Designing a minibinder for a Dermatophilus congolensis hydrolase

How does a small protein grip a surface where greasy side chains sit among charged ones, mostly on loops? It has to cover the nonpolar groups while repaying the polar ones for the water they lose. This site on a metal-dependent hydrolase from Dermatophilus congolensis poses that problem.

Target sequence: MRITRFGHSCVLFESQGARILVDPGVFSCGFEDLRDLDAVVVTHEHPDHVDVDRLAGLMEANSQAQLFTEAGLGRRMRAECGVETVDMAPGELFSVGTVMVEPVGNMHAVIYRMMERVRNTGLVFREQGGAVAYHPGDALDVVPDAVDVLCVPIAAPWSAMKETIDWVARCGARRLVPIHDGILSAGGREIFMRQIANLSVGVNDDPREWIVDAAQEPVTV

The binder has 67 residues and meets the target with an N-terminal loop and two helices.

Starting sequence: GFLRSPSSGRTAAEAFEEFRRRLRAYKRALRGGTPAEAARLRREATDAWNDWYSHLVYEIKDERDRQ

The predicted pose of the binder on its target:
């Protein structure tokens, strides 16, 4: 499996015969040039995870790709953006080529007590003989079994680093991919990444490893 | 609608004021409304917050693109 970041939470997952793009949001760059996508998957409705201005053009340029969303978001996208969608729901597995995708979780992390939580659907990517990858979207309340590669929302208005560290430790993945970093300074990004990788392990253990360094540079896992 | 871009004729400041109006209505319903009315107004305030956040995100992106 190859993993490529396009900034913030936009990540391309590739296996032989499957190219799956997650969360092409407003703070993400370069995904609009992608071709031969088999799927685009949106974890939730917020604009930093789905850029409606670029989405229709992306889907037209990848006319054989399916766009997966939660059902409510799908209805709004079909009505407001003129794109076709396929409903996904937690626990209802779907295949893209040889990759089995498991949607997990229901709800975005709490932002403010006076507001409803919007829907959020994380994604577990499995392939026979391959690494298991997990992209949580904007929720830290699901810990899938046997995760090998974990996308970590390193900083967000809805998160505290202490909670992120505990969730990373519970997921147990040794290999990490930074996401949700699109509004951080370079120094801020480094501070969160170093602390998450070092503090999510026991005092005598080696730190977890960030395996994706540069945007738009694929890394084989 | 929720998925409209900032070019739909509303500024982030205007979207924030609409969110504030809806949030005040929800808070009033918590004190004197029915549970069904409070739930509806909470959803309306949440939708208005999402609209404000969308305008804010696009304004931030536009500012970055000018730099």
């Amino acid at each position: 499996m190859r993993i490529t970041r396009f900034g913030h939470s936009c990540v391309l997952f590739e296996s032989q015969g499957a190219r799956i793009l997650v969360d092409p949001g407003v703070f993400s760059c370069g995904f609009e040039d992608l071709r031969d996508l088999d799927a685009v998957v949106v974890t939730h409705e917020h604009p930093d995870h789905v850029d409606v201005d670029r989405l229709a053009g992306l889907m037209e340029a990848n006319s054989q790709a399916q766009l997966f969303t939660e059902a409510g978001l799908g209805r709004r996208m079909r009505a407001e953006c003129g794109v076709e969608t396929v409903d996904m729901a937690p626990g209802e597995l779907f295949s893209v080529g040889t990759v089995m995708v498991e949607p997990v979780g229901n709800m975005h992390a709490v932002i403010y007590r006076m507001m409803e939580r919007v829907r959020n659907t994380g994604l577990v990517f499995r392939e026979q003989g391959g690494a298991v990858a997990y992209h949580p979207g904007d929720a830290l309340d699901v810990v899938p079994d046997a995760v090998d590669v974990l996308c970590v929302p390193i900083a967000a208005p809805w998160s505290a680093m202490k909670e992120t560290i505990d969730w990373v430790a519970r997921c147990g993945a040794r290999r990490l991919v930074p996401i949700h970093d699109g509004i951080l300074s370079a120094g801020g990004r480094e501070i969160f990444m170093r602390q998450i990788a070092n503090l999510s392990v026991g005092v005598n253990d080696d730190p977890r490893e960030w395996i994706v360094d540069a945007a738009q540079e694929p890394v084989t896992v | 609608g929720f998925l409209r871009s900032p070019s739909s004729g509303r500024t982030a400041a205007e979207a924030f004021e609409e969110f504030r109006r809806r949030l005040r209505a929800y808070k009033r319903a918590l004190r004197g409304g029915t549970p069904a009315e409070a739930a509806r107004l909470r959803r309306e305030a949440t939708d208005a917050w999402n609209d404000w956040y969308s305008h804010l995100v696009y304004e931030i992106k536009d500012e970055r693109d000018r730099q």

All structures and binding outcomes here are computed predictions, not measurements. Each variant is made from the best design so far, the incumbent, and compared with it.

1. In the binder, loop residue Leu3 lies against target Leu73, Met77 and their helical neighbours, and Lys27 in helix 1 touches target Met114. In helix 2, Asn50 hydrogen-bonds to target Glu45 and His46, and Tyr58 to Asp51. Is binding preserved with L3N, K27W, N50Y and Y58N? No, it is predicted to fall. Trp27 and Tyr50 still reach their partners, but Asn3 makes no lasting contact and Asn58 only grazes target Val26. Those two losses probably outweigh what remains.

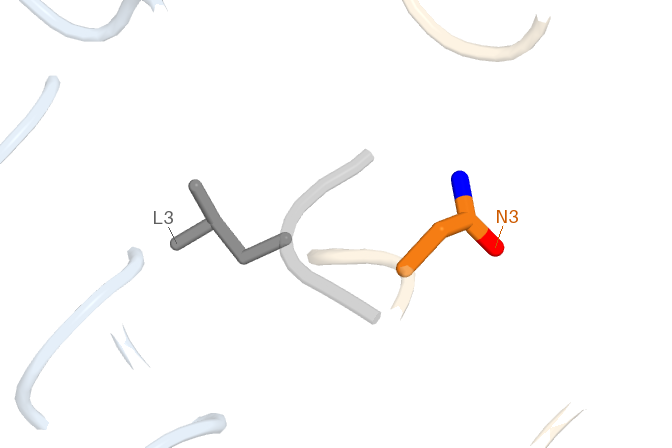
L3N, with the old binder laid onto the new pose, old side chain gray and new orange; target residues, blue elsewhere, are too distant to draw. Dashes in these pictures mark polar contacts in a single prediction; the text counts only contacts that most of the models share.

2. Binder Phe2 rests on target Glu45 and Arg76, while Arg42 in helix 2 hydrogen-bonds to the target backbone at Arg113 and Met115. If F2H and R42N are the only differences, does binding stay the same? No, modelled binding decreases. His2 hydrogen-bonds to both former partners, but Asn42 bonds only to the backbone of target Met114, suggesting that arginine's reach matters.

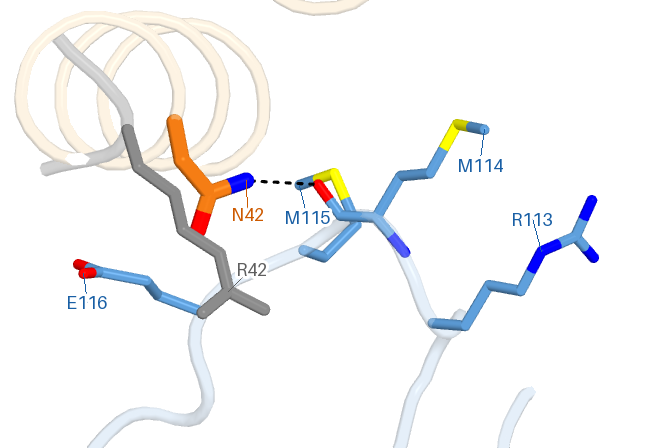
R42N beside target Arg113, Met114, Met115 and Glu116.

3. Binder Leu23 touches target Met114 and Leu30 brushes it; in helix 2, Ser54 grazes target Pro47 and Lys61 lies on Val26. Would you expect L23F, L30A, S54E and K61R to destabilise the complex? Yes, the predicted loss is large. No reliable pose emerges, so contacts cannot explain it, though a glutamate near this acidic target loop may be repelled.

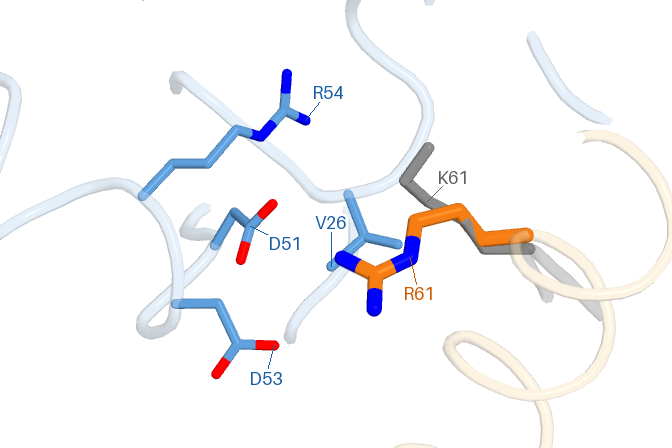
K61R with target Val26, Asp51, Asp53 and Arg54.

4. In helix 2, binder Trp49 covers target Ile111 and Met115, while Asn50 bonds to target Glu45 and His46. Is W49S with N50K an improvement or a regression? A regression in computed binding. Lys50 forms a salt bridge with target Glu45 but approaches positive Arg76, and Ser49 hardly reaches Met115. The ion pair seems unable to repay the lost aromatic surface.

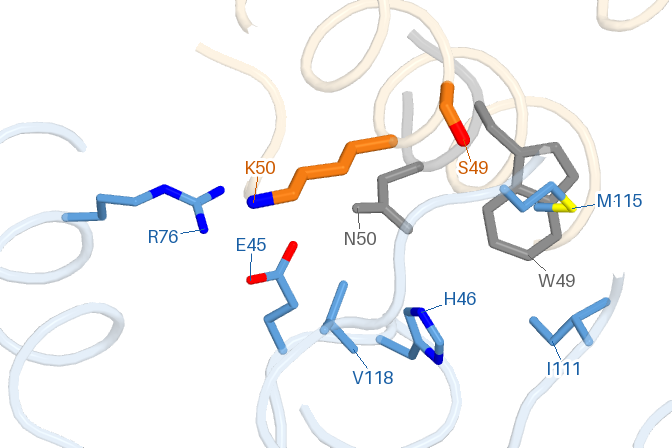
N50K and W49S among target Glu45, His46, Arg76, Ile111 and Met115.

5. Binder Ser54 sits at the edge of target Pro47, and Lys61 leans on target Val26. True or false: S54F with K61M weakens binding. True, it is predicted to be much weaker, with no dependable pose. Phenylalanine may be too bulky here, but the lysine's removal could also be responsible.

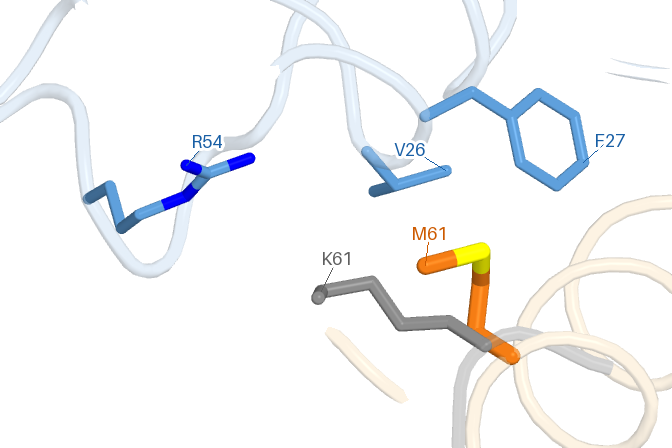
K61M near target Val26, Phe27 and Arg54.

6. Binder Phe2 contacts target Glu45 and Arg76, and Ser54 scarcely meets target Pro47. If we introduce F2G and S54T, does binding go down? No, predicted binding goes up, and this variant becomes the incumbent. Thr54 now presses against Pro47. Gly2 touches little, but binder Gly1 gains a backbone hydrogen bond to target Arg76. Threonine's extra methyl plausibly fills a small gap while glycine frees the loop; their contributions cannot be separated.

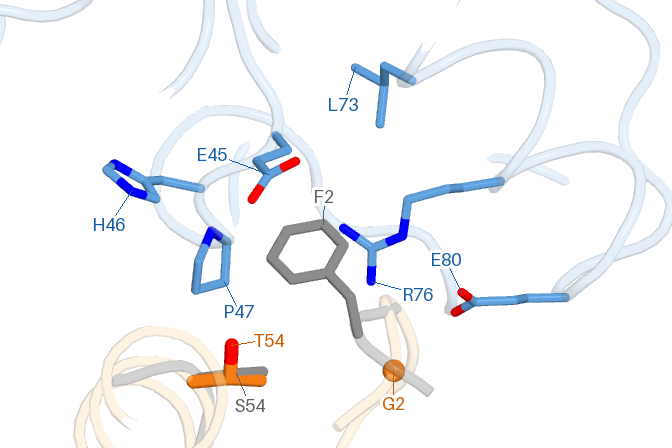
F2G and S54T with target Glu45, Pro47, Arg76 and Glu80.

7. Binder Leu3 nestles among target Val52, Leu73 and Met77, and Arg42 holds the target backbone at Arg113 and Met115. Does binding survive L3K and R42W? No, it is predicted to fall sharply, and the pose is uncertain. A charge in a greasy patch and the loss of arginine's hydrogen bonds are both plausible causes.

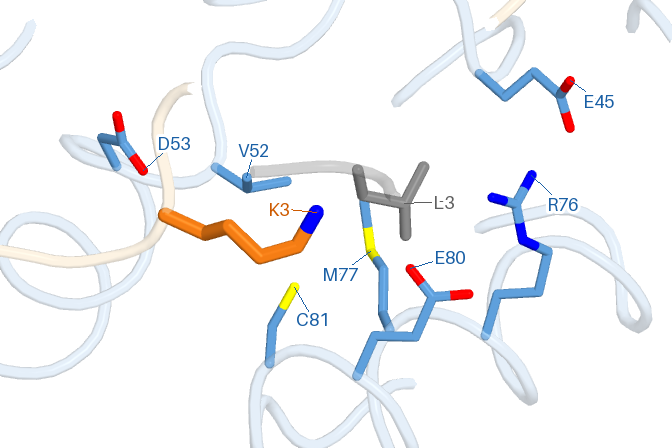
L3K laid onto the earlier design's pose, with target Val52, Arg76, Met77 and Glu80.

8. Binder Tyr26 in helix 1 lies on target Met114, whereas Ser8 (loop), Ala15 (helix 1) and Ala45 (helix 2) have no persistent target partner. Would binding remain the same with S8D, A15L, Y26H and A45S? No, computed binding increases greatly, and all four mutations are carried forward. His26 only skims Met114, and the other three stay out of contact. Elsewhere, binder Lys27 gains a hydrogen bond to target Tyr112, Leu30 settles on Met114 and Tyr58 on Asp51, while the binder loop loses some contacts. The mutated residues' own contacts do not explain the gain; the helices may seat differently.

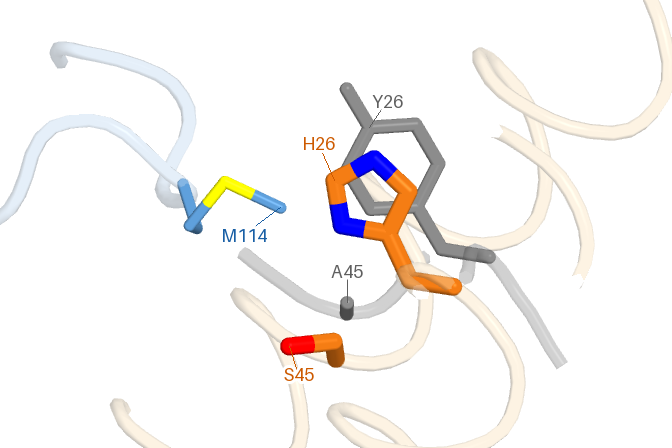
Y26H and A45S with target Met114.

9. Binder Arg4 forms a salt bridge with target Asp53, Arg42 bonds to the target backbone, Tyr58 hydrogen-bonds to target Asp51 and Val52, and Lys61 touches Val26. Would you expect R4K, R42K, Y58R and K61R to destabilise the complex? Yes, it is predicted to be far less stable. Both new arginines form salt bridges with target Asp51, but Lys4 leaves Asp53 and the hydrogen bonds to target backbone from positions 42 and 58 disappear. Charge alone apparently cannot replace side-chain geometry.

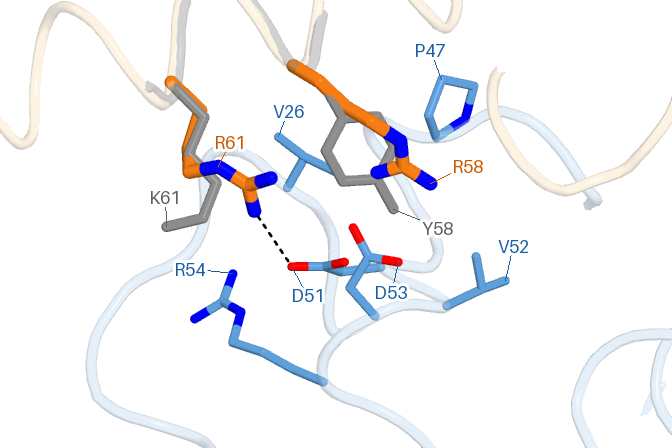
Y58R and K61R with target Val26, Asp51, Asp53 and Arg54.

10. Binder Leu30 contacts target Met114; along helix 2, Ala39 brushes target Glu116, Lys61 meets Val26, and Arg64 bonds to the backbone of Gly182. Do L30V, A39L, K61Y and R64M bring an improvement or a regression? A large predicted regression. Methionine cannot supply arginine's hydrogen bond, but without a trustworthy pose the cause stays open.

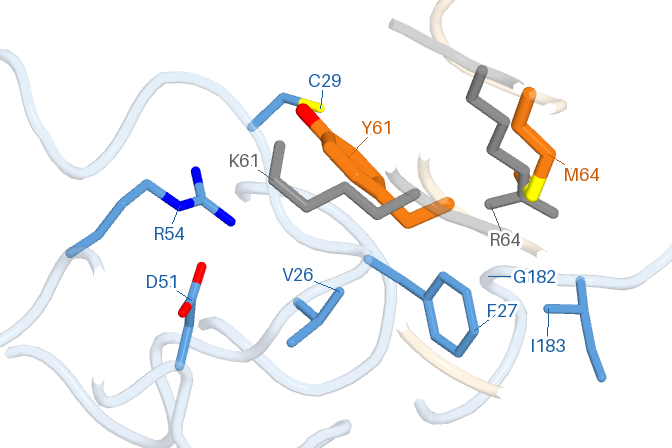
K61Y and R64M near target Val26, Phe27, Gly182 and Ile183.

11. In helix 2, binder Val57 fits among target Val26, Phe27 and Pro47, and Arg64 reaches target Gly182. True or false: V57L with R64H makes a weaker binder. True, and by a wide computed margin. Leu57 trades target Val26 for Asp48, His64 loses contact, and binder Tyr53 loses its packing on Pro47 and its hydrogen bond to Asp48. The longer leucine may displace its neighbour.

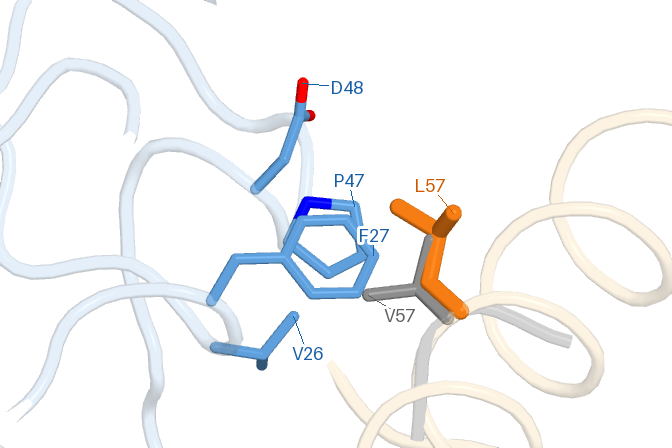
V57L with target Val26, Phe27, Pro47 and Asp48.

12. Binder Leu3 covers target Leu73 and Met77, and Trp49 covers target Ile111 and Met115. If we introduce L3Q and W49A, does binding go down? Yes, modelled binding drops steeply. Gln3 merely brushes target Asp53, and Ala49 barely reaches Met115. As with the earlier mutations at these positions, lost hydrophobic packing is a likely reason.

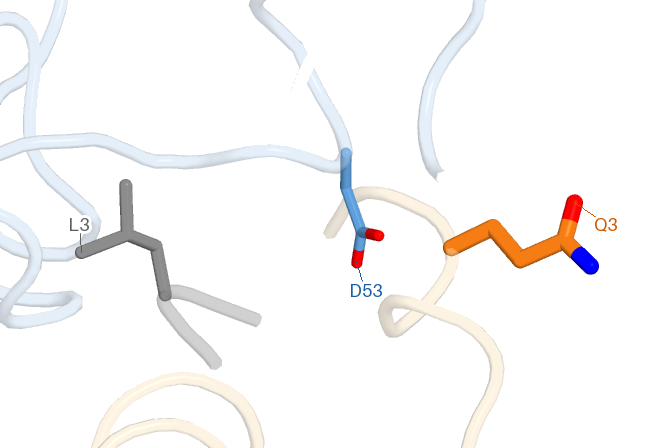
L3Q, with the old binder laid onto the new pose, near target Asp53.

13. Binder Arg4 engages target Val52 and Asp53, while Thr46 in helix 2 lies against target Met115 and bonds to the Glu116 backbone. Is binding preserved in the R4F, T46W variant? No, it is predicted to be much reduced, with no clear pose. Bulky rings may crowd sites suited to polar bonding.

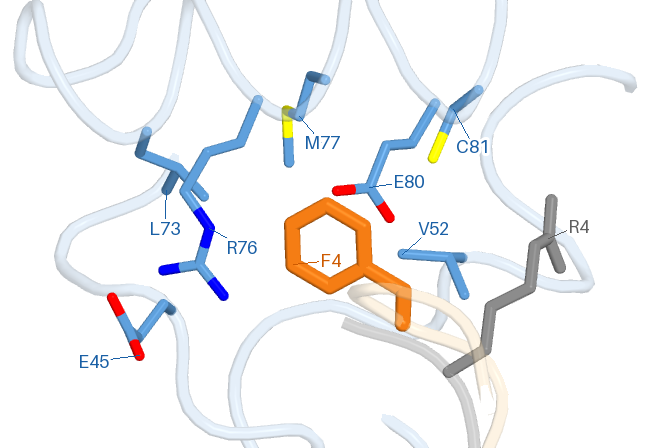
R4F with target Val52, Leu73, Met77 and Cys81.

14. Binder Leu23 rests on target Tyr112 and Met114, and Arg64 bonds to target Gly182. With only L23Y and R64P, would binding stay the same? No, a large decrease is predicted, and the binder finds no convincing placement. Tyrosine may crowd the target loop, while proline may distort the helix end as well as remove a hydrogen bond.

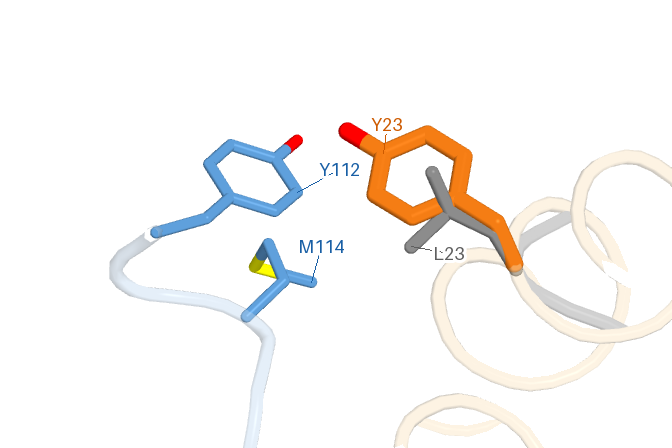
L23Y laid onto the earlier design's pose, beside target Tyr112 and Met114.

15. Binder Arg4 pairs with target Asp53, and Ile60 in helix 2 lies on target Phe27. Would you expect R4S and I60Q to destabilise the complex? Yes, the computed destabilisation is large. Ser4 only grazes target Val52, and binder Lys27 loses its bond to Tyr112. Gln60 still touches Phe27, but an amide probably suits that ring less well, and the missing salt bridge may add to the cost.

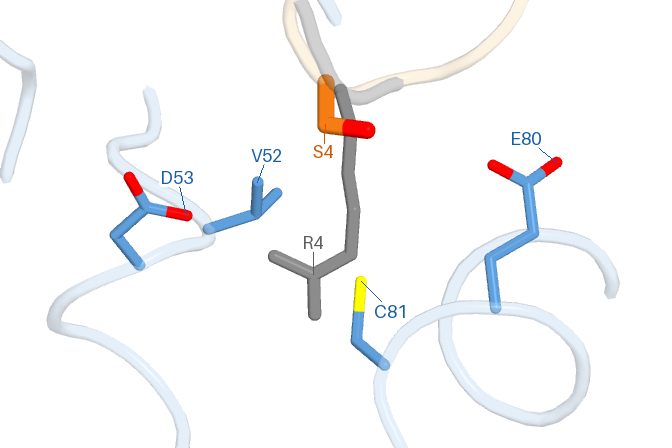
R4S with target Val52, Asp53, Glu80 and Cys81.

The best design is variant 8, carrying F2G, S8D, A15L, Y26H, A45S and S54T. It is predicted to bind far better than the start, with a confidently modelled interface.

Final sequence: GGLRSPSDGRTAAELFEEFRRRLRAHKRALRGGTPAEAARLRRESTDAWNDWYTHLVYEIKDERDRQ

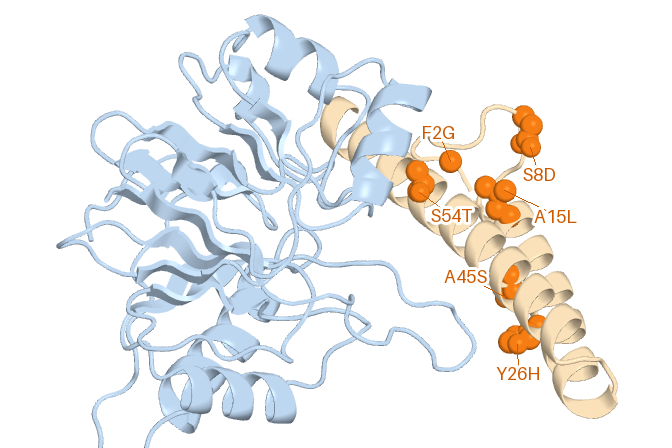
The final complex, target pale blue and binder pale orange, with side chains that differ from the start as orange spheres.

The predictions favor fitted hydrophobic contacts: binder Leu3 on target Leu73 and Met77, Leu23 and Leu30 on Met114, Trp49 on Ile111 and Met115, Val57 and Ile60 on Phe27, and a compact Thr54 on Pro47. Around these they favor polar groups with suitable reach: binder Arg4 to target Asp53, Lys27 to Tyr112, Tyr53 to Asp48, Tyr58 to Asp51, and Arg42, Thr46 and Arg64 to the target backbone.

They disfavor polar replacements for binder Leu3, small ones for Trp49, bulky or acidic ones at position 54, and replacing Arg4, Arg42, Tyr58, Lys61 or Arg64. Because every variant combines mutations, each of these preferences remains an inference.